User: The target is a DUF739 family protein from Dialister.

Target sequence: MRGKERPKFKYDYLRGFIRENFETLANYASFLGISPSTLNDRLNGNTSFTQDDIYKTANFALDRKLTAAEVDLLFFNF

Starting antibody Fv, heavy (HC) and light (LC) chains each numbered sequentially: VH: QVQLQESGPGLVKPSETLSLTCTVSGYSDFDYAIDGWIRQPPGKGLEWIGSIFNGTFTEYNPSLKTRVTISVDTSKNQFSLKLSSVTAADTAVYYCARRTYDDLDVYDESAKLTSIWGQGTMVTVSS VL: QSALTQPPSASGSPGQSVTISCTGTSSDVGGYSYVSWYQQHPGKAPKLMIYEVSKRPSGVPDRFSGSKSGNTASLTVSGLQAEDEADYYCSSRLKGLLRVFGGGTKLTVL

Structure prediction before any mutation:
Amino acid sequence: MRGKERPKFKYDYLRGFIRENFETLANYASFLGISPSTLNDRLNGNTSFTQDDIYKTANFALDRKLTAAEVDLLFFNF
Amino acid sequence: QVQLQESGPGLVKPSETLSLTCTVSGYSDFDYAIDGWIRQPPGKGLEWIGSIFNGTFTEYNPSLKTRVTISVDTSKNQFSLKLSSVTAADTAVYYCARRTYDDLDVYDESAKLTSIWGQGTMVTVSS
Amino acid sequence: QSALTQPPSASGSPGQSVTISCTGTSSDVGGYSYVSWYQQHPGKAPKLMIYEVSKRPSGVPDRFSGSKSGNTASLTVSGLQAEDEADYYCSSRLKGLLRVFGGGTKLTVL
């Protein structure tokens, strides 16, 4: 049974990153190798992004690696 | 060490489909590499055709997009190019290439980008 | 925005430095995109010389350097050697996996 006051990550910056670099949620879901419904669950806080999701985003979404600060902003924002 | 090799017919008739395969030898994890096709008409420059990441995410050159399909067959360690409705303008050397990092275990900037290319294969479109 | 603009040719004598330009737009070279440079000898596949504007892959000597100012990227080859005679292509990412190449520069060593 889960507590009502557990922290929820906010993905406003990630949503902006997706719009800028992938245009649609469906494209980002395809990039991660997951369904659009699975991505929606992660963005809504129903399930967590995996380390693999974060690794792929940090290393392959751009022609550069993301910095630790950028990863924090995208995935670990409260 | 990863190596790439193109294979497929060297001659294709107009209006038919050009079909090429790139075989990846060595470590072949398609989930952590951007694989793609580039072509070069004789005496001319390089033209990016398209790329695939994670076996699922593709992007294509807008000028070719309606005629191009790139896909992965992980069981054969291959990725492929299909270019439909070819004309003489599609005559070129076709390269497959992989873009990845030399150490996938290292998150930071000490891991360097690696770009690995096949030798190229000439495809002529002619009656 | 499509092709990146490179001079069709460049030349220098052994030991000199030569700079090859690559001009794009704010959407590719000047924007969020990162520039790469490829060297191609006749009959051979291209080889990556520079990525992320100024970084070198393993095995590329530091006499190859890259920079960017505004919408123009530059490849500089210092200490020019006969083996540097080749075609050089710049490339830039636009978004996602989208890529564009420059028209190429034939570098001649005199």

Nothing here is measured; every structure and every effect on binding is a model's prediction.

Give a verdict on HC F57Y: tighter, looser, or the same binding?

Expert: Looser, by prediction. HC F57, in CDR-H2, rests against target F22, N27, S30 and F31. Tyrosine keeps those contacts, but nearby HC N54 loses its hydrogen bonds to target K56 and the backbone of F31 and L32. The added hydroxyl finds no partner and may nudge the loop out of place.

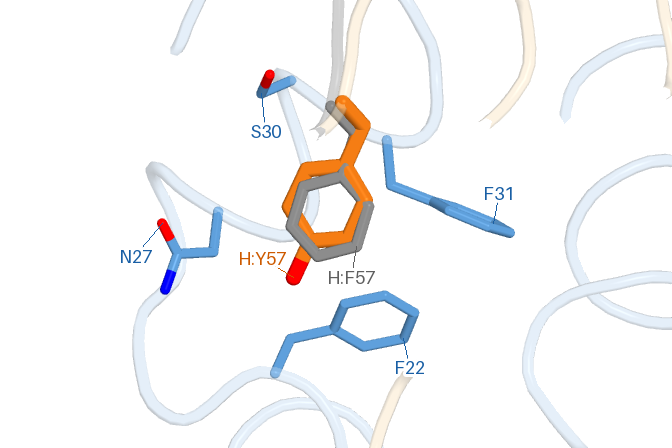
HC F57Y beside target F22, N27, S30 and F31, with the old side chain gray, the new one orange and target residues blue. Here and below, any dashes link polar atoms that lie close in one sampled model; some don't hold up in repeat predictions, and the text doesn't count them.

User: Characterise the effect of HC F57V on binding.

Expert: Strongly unfavourable in the model. Of the phenylalanine's partners, valine reaches only target F31. HC N54 also loses its hydrogen bond to the target L32 backbone, and the HC T56 backbone lets go of target S30. New CDR-H3 hydrogen bonds to target N59 and K65 do not compensate. Valine is probably too small to cover this partly aromatic patch.

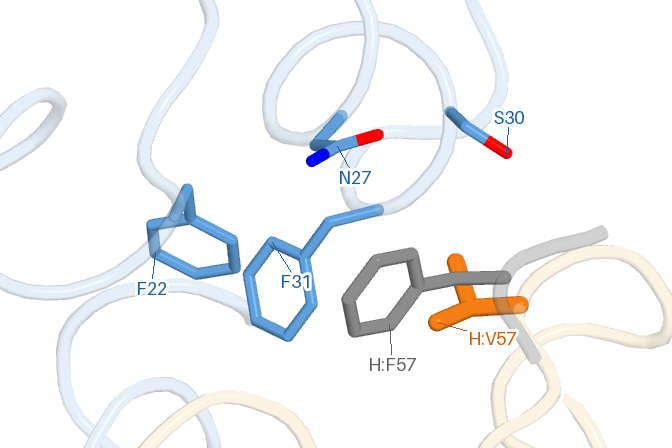
HC F57V with target F22, N27, S30 and F31.

User: With LC K95Q, would you call the result a stronger or weaker binder?

Expert: Neither; predicted binding is comparable, so the baseline stays. LC K95, in CDR-L3, forms a salt bridge with target E23. Glutamine lies against the same residue and hydrogen-bonds to it, which suggests that a neutral polar partner serves about as well as a charged one.

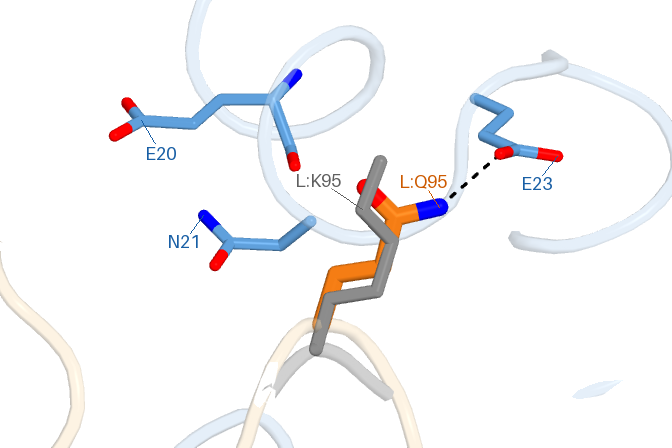
LC K95Q near target E20, N21 and E23.

User: Before I order HC I34D, does it hurt binding?

Expert: Yes, predicted binding suffers badly. HC I34, in CDR-H1, sits against target F60, whereas aspartate makes no lasting contact. HC N54 loses its hydrogen bonds too, and new light-chain contacts with target L62 and D63 do not offset the damage. A carboxylate is likely a poor neighbour for that nonpolar ring.

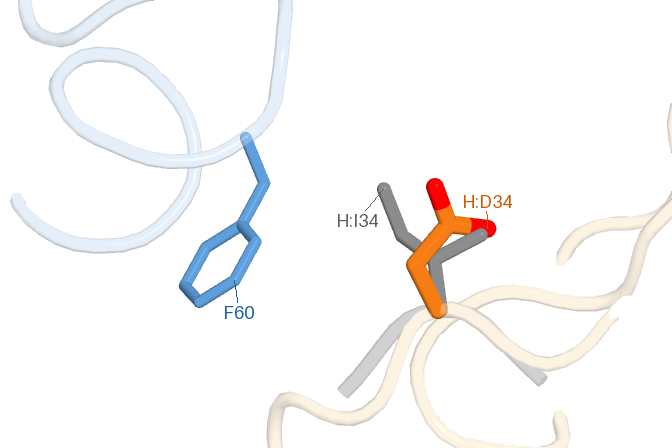
HC I34D beside target F60.

User: I'm thinking about LC P57A. Worth it?

Expert: Probably, yes: a gain is predicted, and this design becomes the baseline. Neither proline nor alanine at this CDR-L2 position holds a contact with the target, so the contacts do not explain the gain. Removing proline's backbone constraint might let the loop settle differently, but that is conjecture.

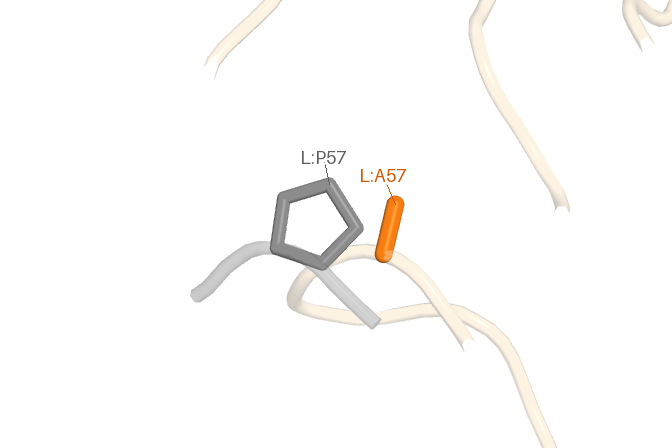
LC P57A, with no target residue close enough to be drawn.

User: What is the verdict on HC Y32M/A33F/E109N?

Expert: Much looser, the model says. Methionine keeps HC Y32's contacts with target Y55, K56 and F60, but cannot replace its hydrogen bond to target D52. HC position 33 only grazes target F60 before and after, and HC position 109 loses a faint contact with target T67. The binder shifts on the target, and HC N54's hydrogen bonds disappear. With the substitutions made together, none can be singled out.

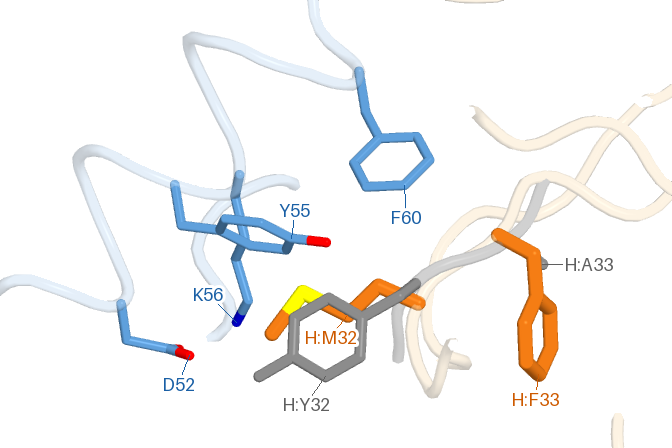
HC Y32M/A33F with target D52, Y55, K56 and F60.

User: How would you characterise LC Y34V?

Expert: As very unfavourable for predicted binding. In the baseline, this CDR-L1 tyrosine lies along target L62, D63 and R64. Valine retains D63 and R64 but loses L62, and the binder moves, pulling HC Y32 off target Y55 and loosening HC N54's hold. A short, branched side chain seems unable to span this target loop.

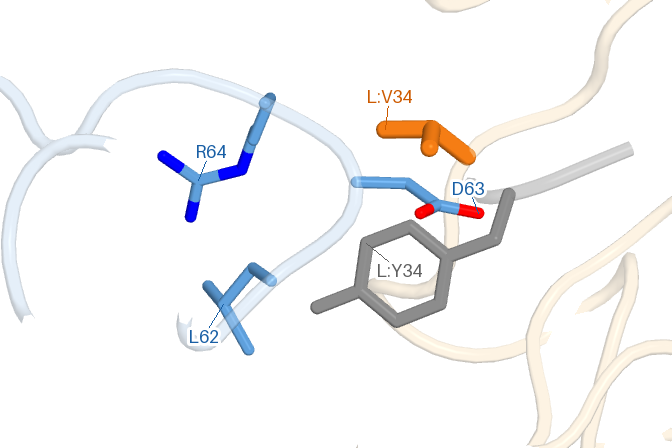
LC Y34V beside target L62, D63 and R64.

User: Would HC N54L/V106L with LC G96S make a stronger or weaker binder?

Expert: A far weaker one is predicted, and it docks differently. HC N54 hydrogen-bonds to target F31, L32 and K56, which a leucine side chain cannot do; the leucine ends up against target Y13. HC position 106 moves from target Y55 to R15, I18, R19 and L25. LC G96's backbone hydrogen bond with target N21 is gone with serine. Losing polar anchors on both chains could explain the move, though each substitution's share is unknown.

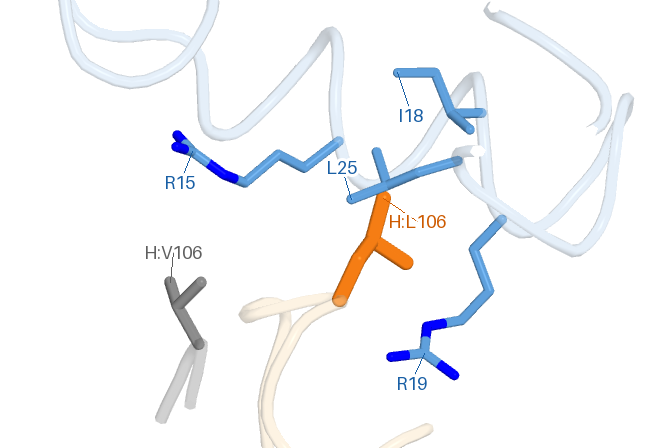
HC V106L with target R15, I18, R19 and L25, the old binder laid onto the new pose.

User: Does HC Y101R hurt binding?

Expert: Yes, severely, according to the prediction. In the baseline, HC Y101 in CDR-H3 leans on target N59 and K65. Arginine stays against K65 and hydrogen-bonds to the N59 backbone, but HC N54 loses its hydrogen bonds. Replacing an aromatic ring with a positive charge near target R64 and K65 plausibly costs more than the new bond returns.

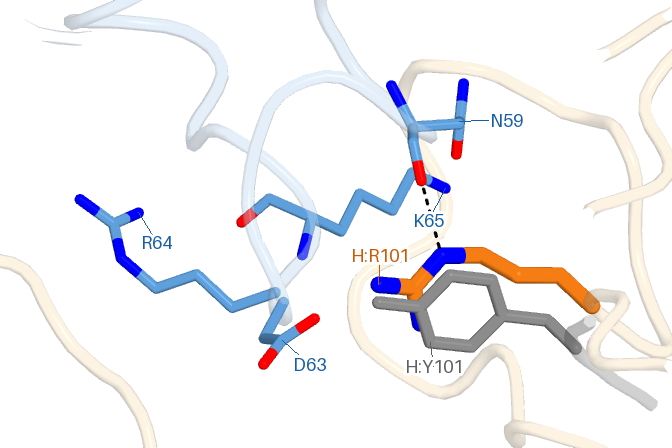
HC Y101R among target N59, D63, R64 and K65.

User: Is LC R93Y worth making?

Expert: Probably not; predicted binding falls sharply. LC R93, in CDR-L3, hydrogen-bonds to target N21 and the A61 backbone while lying against L62 and D63. With tyrosine, the model cannot place the binder reliably, so there are no new contacts to interpret. Arginine's reach and hydrogen-bond donors probably suit this stretch of backbone carbonyls beside an acidic residue.

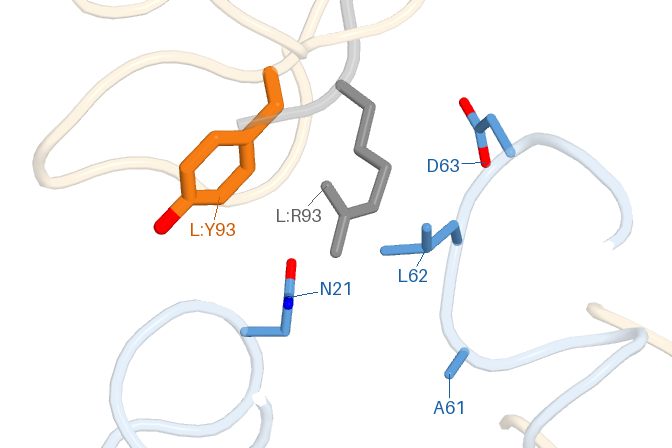
LC R93Y laid onto the earlier design's pose, with target N21, A61, L62 and D63.

User: Tighter, looser or the same with HC Y107L?

Expert: Looser, as modelled. HC Y107, in CDR-H3, just brushes target A68 and V71. Leucine gives up that contact, and LC Y34 loses touch with target D63. These small changes explain the drop only partly; the tyrosine may also help shape its loop.

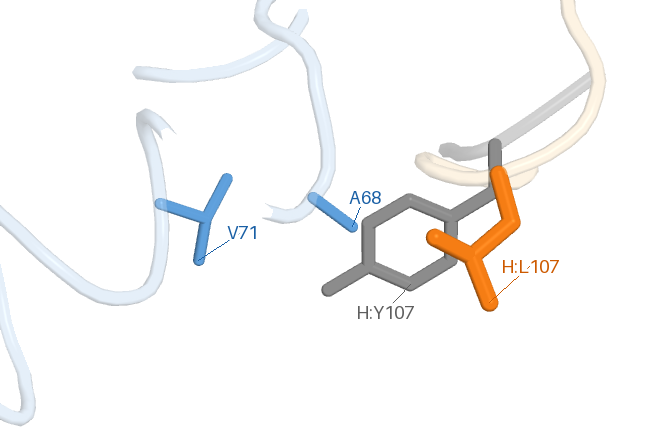
HC Y107L near target A68 and V71.

User: Characterise the effect of HC F53Q.

Expert: Highly unfavourable, by prediction. HC F53, in CDR-H2, nestles against target F31, K56 and F60, and with glutamine no dependable binding arrangement emerges. The likely reason is that aromatic rings and the hydrocarbon stem of a lysine favor a nonpolar partner over a flexible amide.

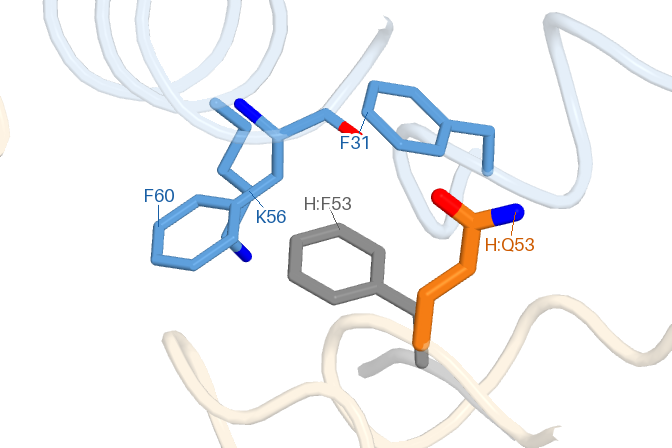
HC F53Q laid onto the earlier design's pose, with target F31, K56 and F60.

User: Stronger or weaker with HC F57A?

Expert: Much weaker in the model. Alanine only skims target S30 and F31, leaves F22 and N27 uncovered, and HC N54's hydrogen bonds are lost. Taken with valine and tyrosine, this suggests that the site wants a full ring without an added hydroxyl, and that this fit helps position the rest of CDR-H2.

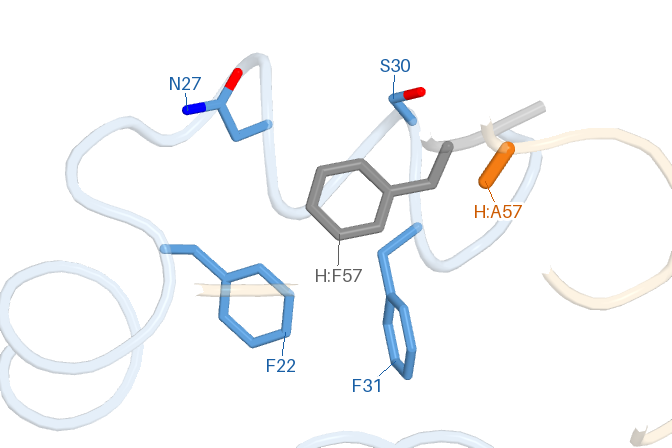
HC F57A with target F22, N27, S30 and F31.

User: Would ordering HC Y101W cost me any binding?

Expert: No, it is predicted to help, and it becomes the new baseline. Where tyrosine meets target N59 and K65, tryptophan lies against F60, R64 and K65 and hydrogen-bonds to the N59 backbone. HC L104 also gains contact with target F60. Arginine bonds to that backbone too and fares badly, so the broad, uncharged ring is the likelier source of the gain.

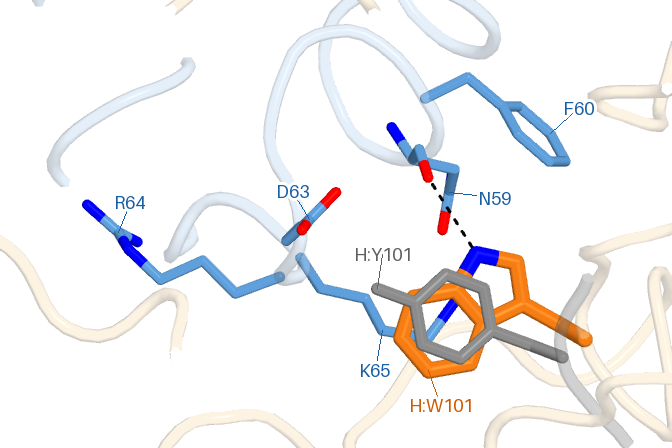
HC Y101W among target N59, F60, D63, R64 and K65.

User: I'm considering HC A111S. Worth it?

Expert: Not for binding; no real change is expected, and the baseline keeps alanine. Both residues make only glancing contact with target K65 from this CDR-H3 position, so the extra hydroxyl apparently has little to act on.

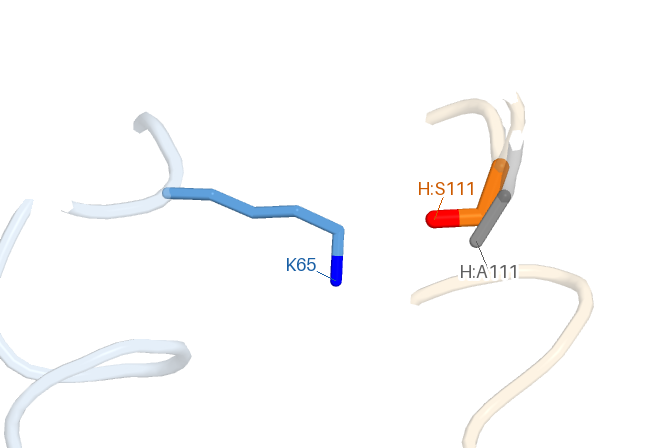
HC A111S near target K65.

User: Give a verdict on HC L104I with LC Y34T/G96F.

Expert: Far looser, by prediction. Isoleucine touches target Y55 and F60 but lacks HC L104's backbone hydrogen bond to Y55. Threonine at LC 34 keeps target D63 and loses L62 and R64. Phenylalanine at LC 96 preserves the backbone bond with target N21 and adds contacts with F22, F31, F60 and A61. Meanwhile HC I34 leaves target F60, HC F53 leaves K56, and HC N54 loses its bond to F31. The new ring may crowd the heavy chain, and threonine echoes the short valine at LC 34, but neither cause is isolated.

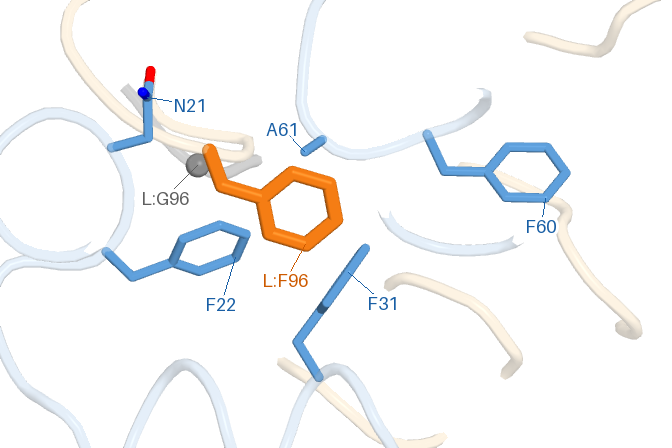
LC G96F with target N21, F22, F31, F60 and A61.

User: How would you characterise LC Y34R/K55S/R99F?

Expert: Favourable: predicted binding improves, and all of these substitutions enter the baseline. Arginine at LC 34 keeps target L62 and D63, gives up R64 and hydrogen-bonds to N21. LC position 55 stays clear of the target, while phenylalanine at LC 99 drops a salt bridge with target D63 and makes no stable contact.

Around them, HC W101 and L113 close in on target D63. LC R93 trades its N21 bond and L62 side contact for a hydrogen bond to the target F60 backbone, and LC K95 loses its salt bridge with target E23. Arginine's length may suit LC 34, but the gain belongs to the combination.

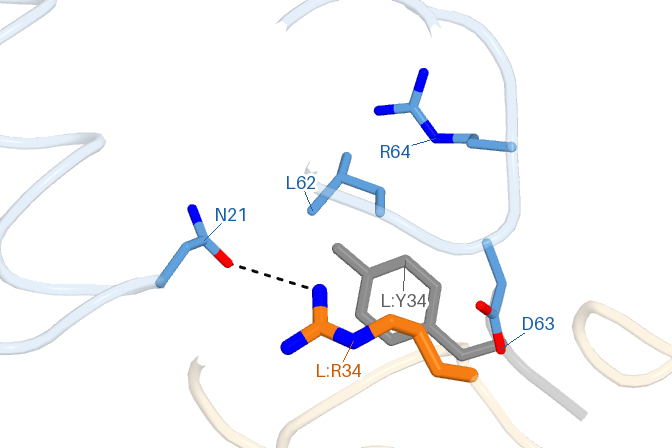
LC Y34R with target N21, L62, D63 and R64.

User: Would HC D108Y give a stronger or weaker binder?

Expert: Neither; it is predicted to be comparable and is not kept. Aspartate and tyrosine alike make only marginal contact with target K65, suggesting that this CDR-H3 position is too peripheral for charge or size to matter much.

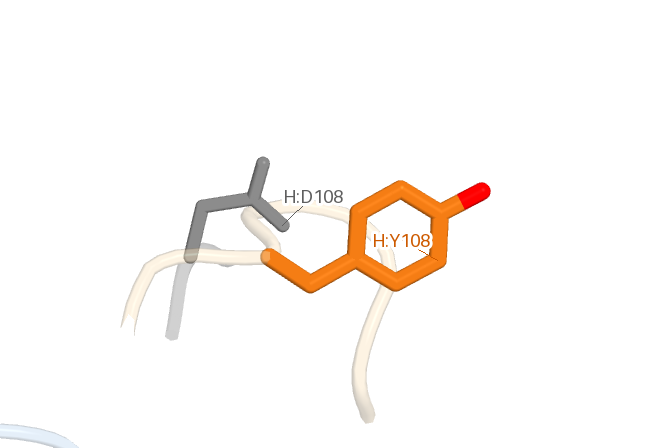
HC D108Y, with no target residue close enough to be drawn.

User: Which design is best overall, and what does this target want?

Expert: The best carries HC Y101W and LC Y34R/K55S/P57A/R99F. It is predicted to bind far better than the start, with a confidently modelled interface.

Its sequence: VH: QVQLQESGPGLVKPSETLSLTCTVSGYSDFDYAIDGWIRQPPGKGLEWIGSIFNGTFTEYNPSLKTRVTISVDTSKNQFSLKLSSVTAADTAVYYCARRTWDDLDVYDESAKLTSIWGQGTMVTVSS VL: QSALTQPPSASGSPGQSVTISCTGTSSDVGGYSRVSWYQQHPGKAPKLMIYEVSSRASGVPDRFSGSKSGNTASLTVSGLQAEDEADYYCSSRLKGLLFVFGGGTKLTVL

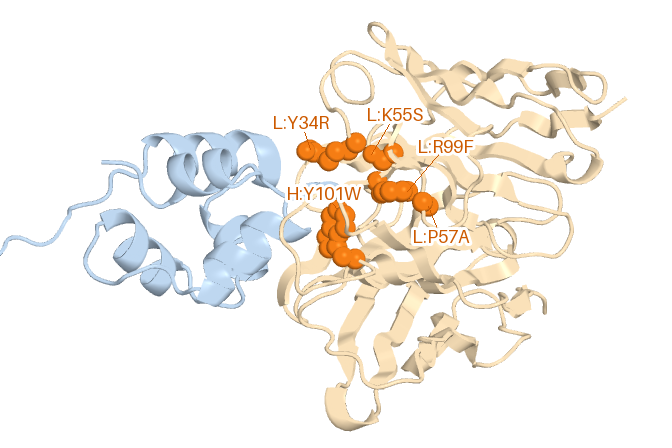
The whole final complex, with the target pale blue, the binder pale orange and side chains that differ from the start as orange spheres.

The predictions favor aromatic cover for the target's helical face: phenylalanine at HC 53 against target F31, K56 and F60, phenylalanine at HC 57 against target F22 and F31, and tryptophan at HC 101 between target F60 and the D63 to K65 loop. HC 34 does better with isoleucine than with aspartate.

Polar anchors surround these rings. HC Y32 hydrogen-bonds to target D52, HC T56 to S30, the HC L104 backbone to Y55, and the LC G96 backbone to N21. HC N54's bonds to target F31, L32 and K56 are disrupted in many of the poorer designs. Near target N21 and the A61 to D63 stretch, the predictions favor long hydrogen-bond donors: LC R34 reaches N21, while LC R93 binds the target backbone and, like HC R99, forms a salt bridge with D63.

They argue against shrinking HC 57 or LC 34, adding a hydroxyl at HC 57, putting glutamine at HC 53 or arginine at HC 101, and replacing LC R93 with tyrosine or HC Y107 with leucine. LC 95, HC 108 and HC 111 tolerate the substitutions tried, with no predicted gain.